The target was AriR, a regulator of biofilm formation and acid resistance in Enterobacteriaceae, with the sequence: MLEDTTIHNAITDKALSSYFRSSGNLLEEESAVLGQAVTNLMLSGDNVNNKNIILSLIHSLETTSDILKADVIRKTLEIVLRYTADDM

The starting binder was a nanobody, numbered here sequentially along its chain: QVQLVESGGGSVQPGGSLRLSCVVSGYVDSVALTGWFRQVPGKGLEWVSGITRRGGDTYYADSVKGRFTISQDNAKNTVYLQMNSLKPEDTAMYYCAAVTDDDDSDGPPFYWGKGTQVTVSS

Predicted complex (target, then binder):
């Protein structure tokens, strides 16, 4: 899907992008959450790096009152953290 | 800006326990998430654990789930990593890191401490 390709190409961390693309339907809801975060960053003109994705997901988690949605956001954030590493 | 100072590293035998501390100072209210990373010399950095400041939600790498526990005391601006059932594979320099909400896109990705060494050997 063209929108999926655009979102995945925007993500700086290619290992992260590849993990979500290779998951098929197993992470459908988590991929939608990630896609919304990436879209918001692109529209804001922010870099689509793991720091900004983490911040976007934390903001979403803090503003949702839906327990099931919050759980999907938490799962998405955990995956992003697994792929996050900065130079020391 | 924030500063992070780790402590509590040391040498233990396999199966032992250590508790790491990370004291956060400066603009602490800007911190959205504090986490732990580790590095074996000559190898890449590996994420270990994280905790959100406001919600207290905890996250763990698969390699440490069930053995490590992250917690925070926001009155003391301190994040802890309780490490139980330590294995030789846990030997590494452990770094505390913070993601802050008040930085622009030109700021550093993370603020980092200097690290504390954990050595697990028989």
């Amino acid at each position: 899907m063209l929108e999926d390709t655009t979102i995945h190409n925007a993500i700086t961390d290619k290992a992260l992008s590849s993990y979500f693309r290779s998951s098929g339907n197993l992470l459908e809801e988590e991929s939608a959450v990630l896609g919304q975060a990436v879209t918001n960053l692109m529209l804001s003109g922010d870099n689509v790096n793991n720091k900004n994705i983490i911040l976007s997901l934390i903001h979403s988690l803090e503003t949702t009152s839906d327990i099931l949605k919050a759980d999907v956001i938490r799962k998405t954030l955990e995956i992003v953290l697994r792929y996050t590493a900065d130079d020391m | 800006q924030v500063q992070l100072v780790e402590s509590g590293g040391g040498s233990v035998q396999p199966g032992g326990s250590l508790r790491l501390s990370c004291v956060v100072s400066g603009y602490v209210d800007s911190v959205a998430l504090t986490g732990w990373f580790r590095q074996v010399p000559g190898k890449g950095l590996e994420w270990v654990s994280g905790i959100t400041r406001r919600g207290g939600d905890t996250y763990y790498a698969d390699s440490v789930k069930g053995r490590f526990t992250i917690s925070q005391d926001n009155a003391k601006n301190t994040v802890y990593l309780q490490m139980n059932s330590l294995k030789p594979e846990d030997t590494a320099m452990y770094y505390c890191a913070a993601v802050t909400d008040d930085d622009d896109s030109d700021g550093p990705p993370f603020y980092w401490g200097k690290g504390t060494q954990v050595t697990v050997s028989s």

The site was mostly helical. It combined the target's hydrophobic Ile54, Leu55, Ile58, Leu61, Leu77 and Leu81 with charged residues such as Lys51, Glu62, Arg74 and Glu78. The nanobody met it with all three CDR loops and part of its framework, where Trp47 lay against the target's Glu78, Leu81 and Arg82. All structures and binding effects described here are model predictions, not experimental findings.

The first mutant combined L33N and Y59Q, and it was predicted to bind far worse than the start. The binder's Leu33, in CDR1, had rested on the target's Ile58 and Leu81, while Tyr59, in CDR2, had covered Arg74, Leu77, Glu78 and Leu81. No reliable pose emerged, perhaps because polar amides made poor partners for this greasy surface.

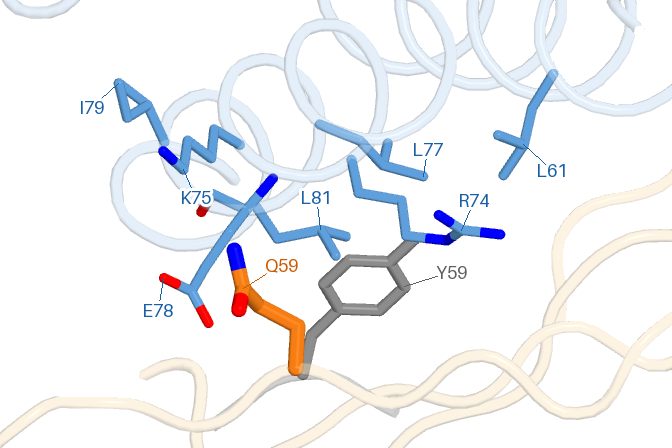
Y59Q overlaid on the earlier pose near target Arg74, Leu77, Glu78 and Leu81, with the old side chain gray, the new one orange and the target blue. Only one of the repeated predictions is pictured each time, with dashes for its possible hydrogen bonds; the description keeps to bonds found in a majority of the models.

With G55R and Y59F in place, the binder was expected to bind far better. Gly55, in CDR2, had made no lasting contact, whereas arginine lay against the target's Glu62 and hydrogen-bonded to the backbone of Leu61 and Glu62, despite approaching the similarly charged Arg74. Phe59, lacking tyrosine's hydroxyl, exchanged Leu81 for Leu61, which the binder's Asp57 now also touched. Either replacement could have driven the gain, and this mutant became the current lead.

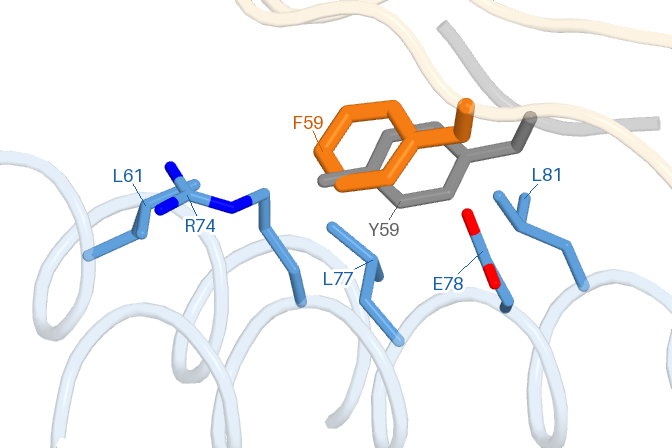
Y59F beside target Leu61, Arg74, Leu77, Glu78 and Leu81.

V99I and T100L, both in CDR3, pushed predicted binding upward. Val99 had touched the target's Leu55, and isoleucine, one carbon larger, reached Ile54 too. Position 100 only grazed Lys51 and Leu55 before and after, so the extra hydrophobic contact at 99 was the likelier explanation. Both replacements were carried forward in the current lead.

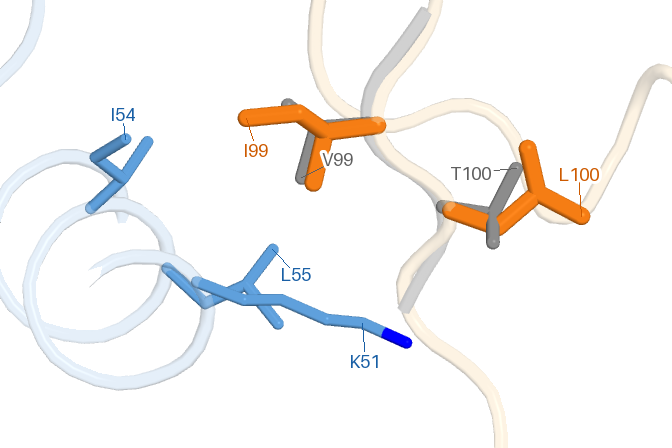
V99I and T100L with target Lys51, Ile54 and Leu55.

R54L with D57G appeared strongly unfavorable to modelled binding. These CDR2 replacements each removed a salt bridge, from the binder's Arg54 to the target's Glu62 and from Asp57 to Arg74. Leucine hardly reached Glu62, glycine kept no stable contact, and Arg55 lost its bond to the Leu61 backbone. New hydrogen bonds from the binder's Thr52 and Arg55 to Glu62 evidently did not compensate.

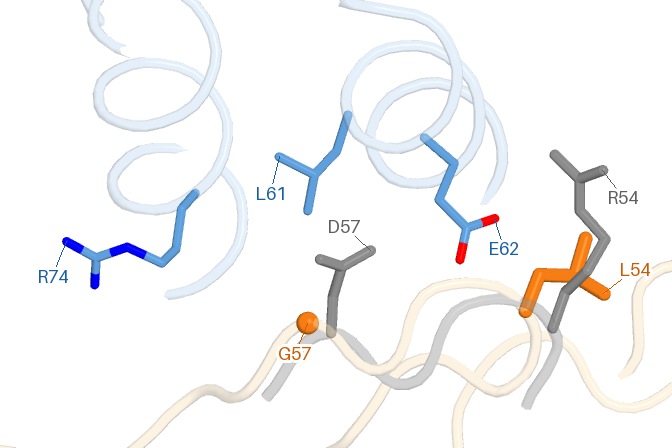
D57G and R54L near target Leu61, Glu62 and Arg74.

For R54G with R55I, predicted binding deteriorated relative to the current lead. Gly54 gave up the salt bridge to the target's Glu62. Ile55 lay against Leu61 and Glu62, but its hydrocarbon side chain could not reproduce arginine's hydrogen bond to the Leu61 backbone. Removing both positive charges beside a glutamate probably contributed.

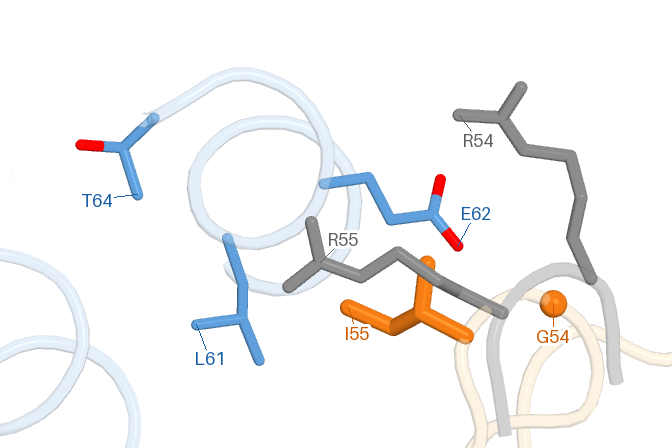
R55I and R54G near target Leu61, Glu62 and Thr64.

The R54H and F59E mutant was predicted to bind much worse, and it could not be placed on the target with confidence. Histidine, usually neutral, was a doubtful substitute for arginine opposite the target's Glu62. Glutamate at 59 would have put a negative charge where the ring had met Leu61, Leu77 and the acidic Glu78.

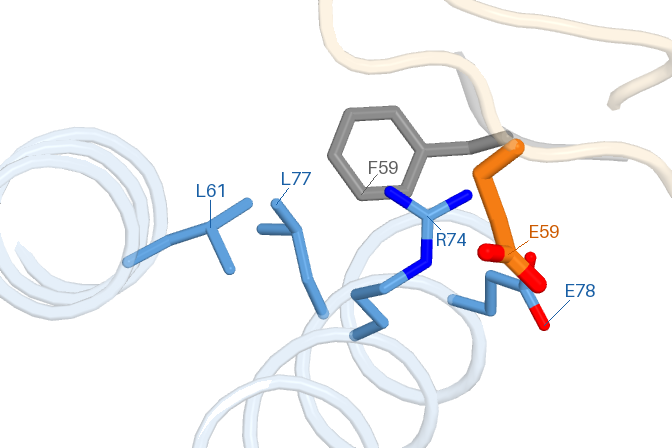
F59E overlaid on the earlier pose, with target Leu61, Arg74, Leu77 and Glu78.

Given F59Y and I99L, the binder's expected affinity was far lower. Tyr59 touched the same target residues as phenylalanine, and Leu99 kept Ile54 and Leu55 while adding Lys51. The binder's Asp57 did slip off Leu61, but the contacts did not explain so large a drop.

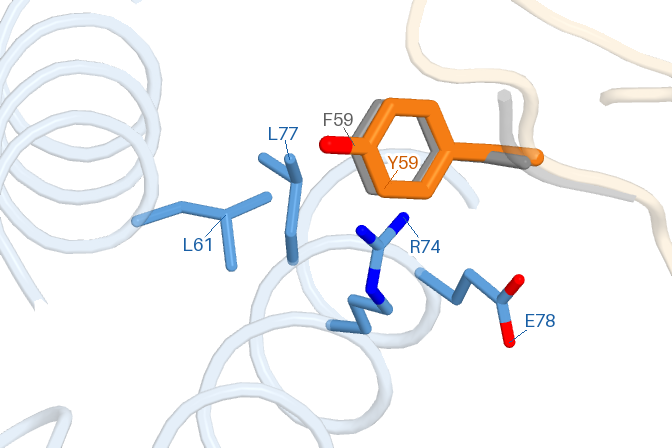
F59Y against target Leu61, Arg74, Leu77 and Glu78.

R54S with F59Y drove computed binding sharply downward. Serine was too short to do more than brush the target's Glu62, so that salt bridge disappeared, as did the one from the binder's Asp57 to Arg74. Tyrosine again kept the ring's contacts. The lost charge pairs offered one explanation, though the hydroxyl may also have mattered.

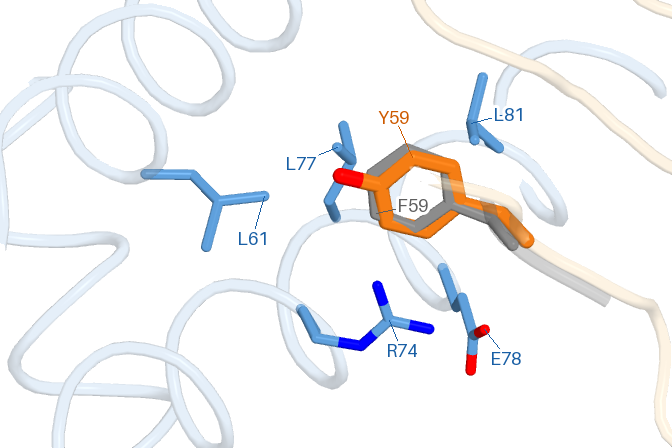
F59Y with target Leu61, Arg74, Leu77, Glu78 and Leu81.

R55N together with F59R seemed highly unfavorable to predicted binding, and no dependable pose was found. Asparagine shortened the side chain that had reached the target's Leu61 backbone. Arginine at 59 would have brought a charge against Leu61 and Leu77, close to the positive Arg74, which may have outweighed any attraction to Glu78.

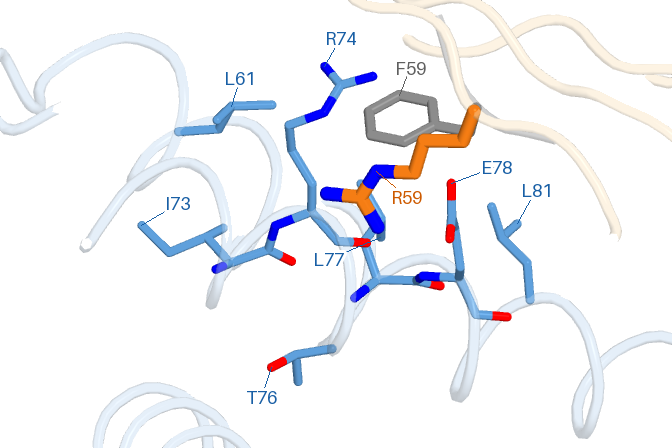
F59R overlaid on the earlier pose, among target Leu61, Arg74, Leu77, Glu78 and Leu81.

With D57E and F110L, modelled binding declined. Glu57 preserved the contact with the target's Leu61 and the salt bridge to Arg74, while Leu110, in CDR3, kept Thr84 and added Met88. However, the binder's Arg55 lost its hydrogen bond to the Leu61 backbone. The longer acid may have disturbed CDR2, or the missing ring at 110 may have mattered.

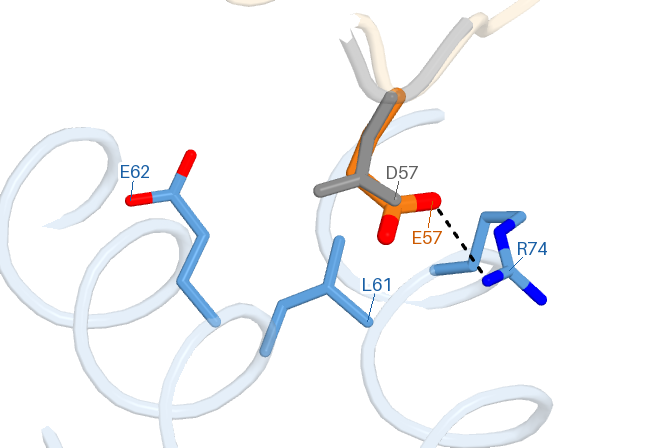
D57E beside target Leu61, Glu62 and Arg74.

The mutant carrying L33K and P109R was predicted to bind far worse and gave no trustworthy pose. Lysine would have placed a charge against the target's Ile58 and Leu81, where shedding its water would be costly. Pro109, in CDR3, had only skimmed Lys51 and Thr84, and an arginine there risked repelling that lysine.

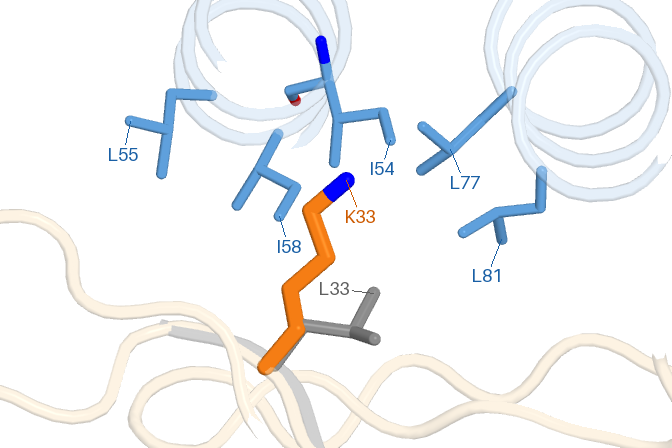
L33K overlaid on the earlier pose, facing target Ile54, Leu55, Ile58, Leu77 and Leu81.

With T52G and P109D, the binder was expected to bind better. Glycine at 52, in CDR2, gave up threonine's contact with the target's Ile58, but Asp109 settled against Lys51 and the binder's Phe110 gained Met88. An acid plausibly suited the lysine, although no salt bridge appeared and neither replacement was tested alone. This mutant became the current lead, in which Phe59 also reached Ile58.

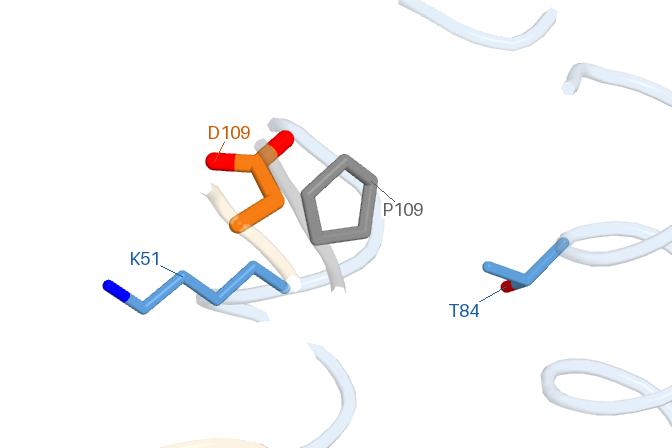
P109D with target Lys51 and Thr84.

F59Y and I99V, both returns to starting residues, moved predicted binding downward. Tyr59 lost the target's Ile58, and Val99 kept Leu55 but let go of Lys51 and Ile54. Reduced hydrophobic coverage was a likely cause. Every return to tyrosine had fared worse, though always alongside another replacement.

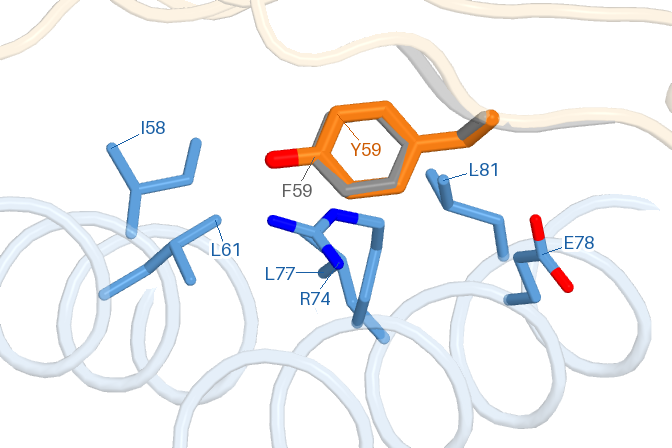
F59Y among target Ile58, Leu61, Arg74, Leu77, Glu78 and Leu81.

L33R with D109N looked very unfavorable to computed binding, and the pose became uncertain. Arginine introduced a bulky charge where leucine had fitted against the target's Ile58 and Leu81, while asparagine removed the negative charge beside Lys51. The resemblance to earlier results cast suspicion on position 33.

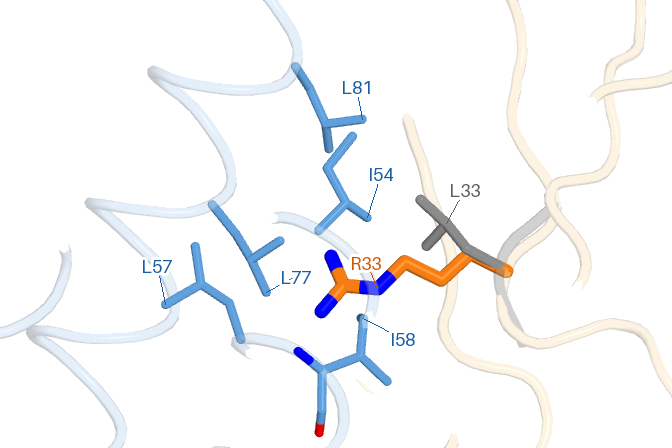
L33R overlaid on the earlier pose, near target Ile54, Ile58, Leu77 and Leu81.

For A32V with L33K, predicted binding fell steeply, again without a credible pose. Ala32, in CDR1, had made only glancing contact with the target's Leu55 and Ile58, and valine's own effect could not be separated out. Every polar or charged replacement of Leu33 had now accompanied a large loss, whatever its partner, suggesting a need for a nonpolar side chain.

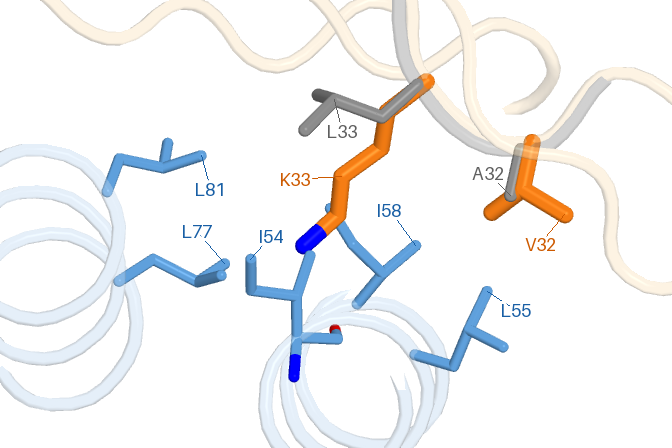
L33K and A32V overlaid on the earlier pose, with target Ile54, Leu55, Ile58, Leu77 and Leu81.

The R55Y and F59L mutant was predicted to bind about as well as the current lead, which was retained. Tyr55 stayed against the target's Glu62 without the backbone hydrogen bond. Leu59 kept Arg74, Leu77 and Glu78 but lost Ile58 and Leu61. The contacts did not explain why these losses were tolerated, but the result suggested that nonpolar character mattered more at 59 than a ring.

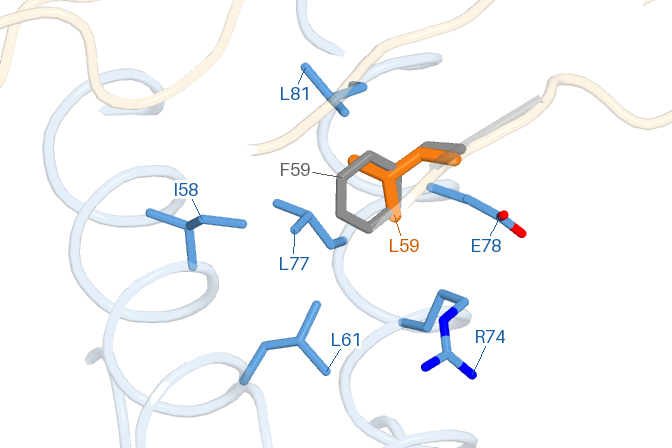
F59L with target Ile58, Leu61, Arg74, Leu77, Glu78 and Leu81.

With L100V and D101Q, expected binding was about the same, and neither replacement was kept. Position 100 remained at the fringe of the target's Lys51 and Leu55. Gln101 touched Leu55 less than aspartate had, and the binder's Leu33 lost Leu81, at no apparent cost. This stretch of CDR3 seemed permissive.

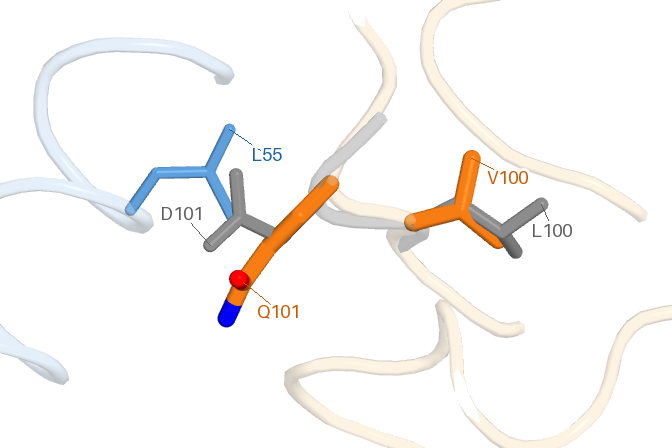
D101Q and L100V near target Leu55.

D29S and L100T left predicted binding essentially where it was, so the current lead stood. Position 29, in CDR1, had no persistent target contact with either side chain, and Thr100 merely brushed the target's Lys51 and Leu55. Restoring threonine without evident harm supported the inference that V99I had supplied the earlier CDR3 gain.

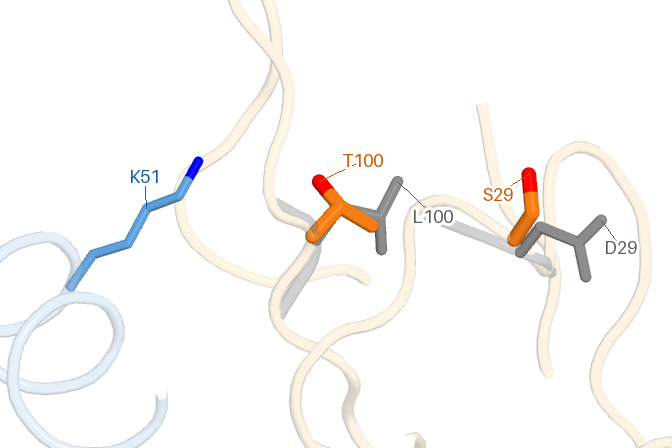
L100T and D29S with target Lys51.

R55N with D57W appeared inconsequential for modelled binding and was not adopted. Asn55 kept the target's Glu62 but lost the hydrogen bond to Leu61. Trp57 gave up the salt bridge and instead spread across Leu61, Ala70 and Arg74, also removing an acid from beside Glu62. Broad packing may have substituted for charge pairing. Asparagine's tolerance here also pointed to F59R as the main problem in their earlier combination.

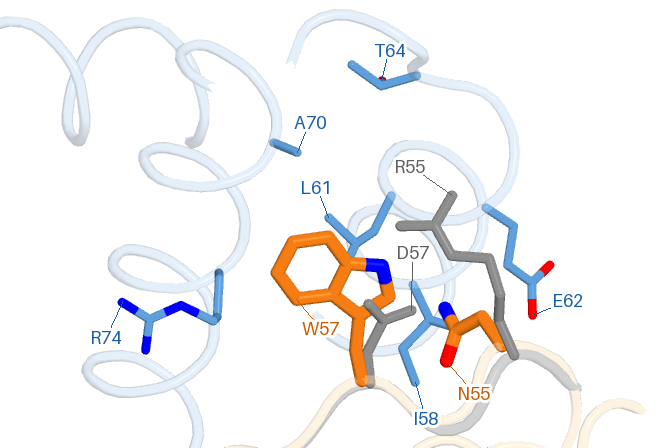
D57W and R55N among target Ile58, Leu61, Glu62, Ala70 and Arg74.

The best design overall carried T52G, G55R, Y59F, V99I, T100L and P109D. It had a confidently modelled interface and was predicted to bind far better than the start. Its sequence was: QVQLVESGGGSVQPGGSLRLSCVVSGYVDSVALTGWFRQVPGKGLEWVSGIGRRRGDTFYADSVKGRFTISQDNAKNTVYLQMNSLKPEDTAMYYCAAILDDDDSDGPDFYWGKGTQVTVSS

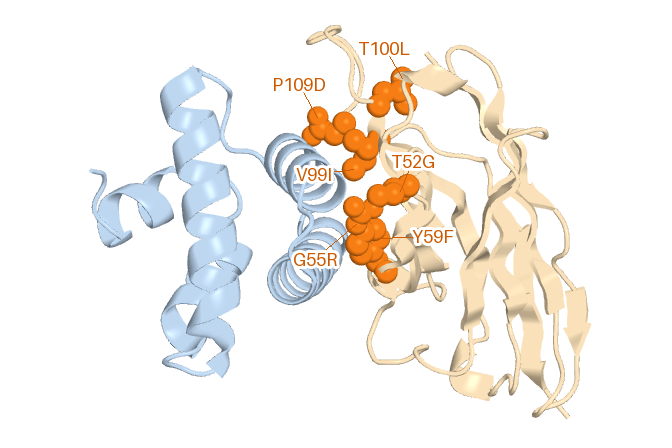
The whole final complex, with the target pale blue, the binder pale orange and side chains that differ from the start as orange spheres.

Taken together, the predictions favored nonpolar side chains over the target's hydrophobic surface: Leu33 on Ile58 and Leu81, Phe59 among Ile58, Leu61 and Leu77, and Ile99 on Ile54 and Leu55. Leucine appeared tolerable at 59. The binder's Phe37, Leu45, Trp47, Phe110 and Trp112 covered the target's stretch from Glu78 to Met88, though of these only Phe110 was varied.

Around that core, the predictions favored complementary charges, with the binder's Arg54 and Arg55 beside Glu62, Asp57 paired with Arg74, and Asp109 near Lys51. Positions 55 and 57 accepted some uncharged alternatives, and 29, 100 and 101 seemed forgiving. Although replacements always came in pairs, the recurring patterns argued against polar or charged residues at 33 and 59, against restoring the hydroxyl at 59, and against giving up Arg54.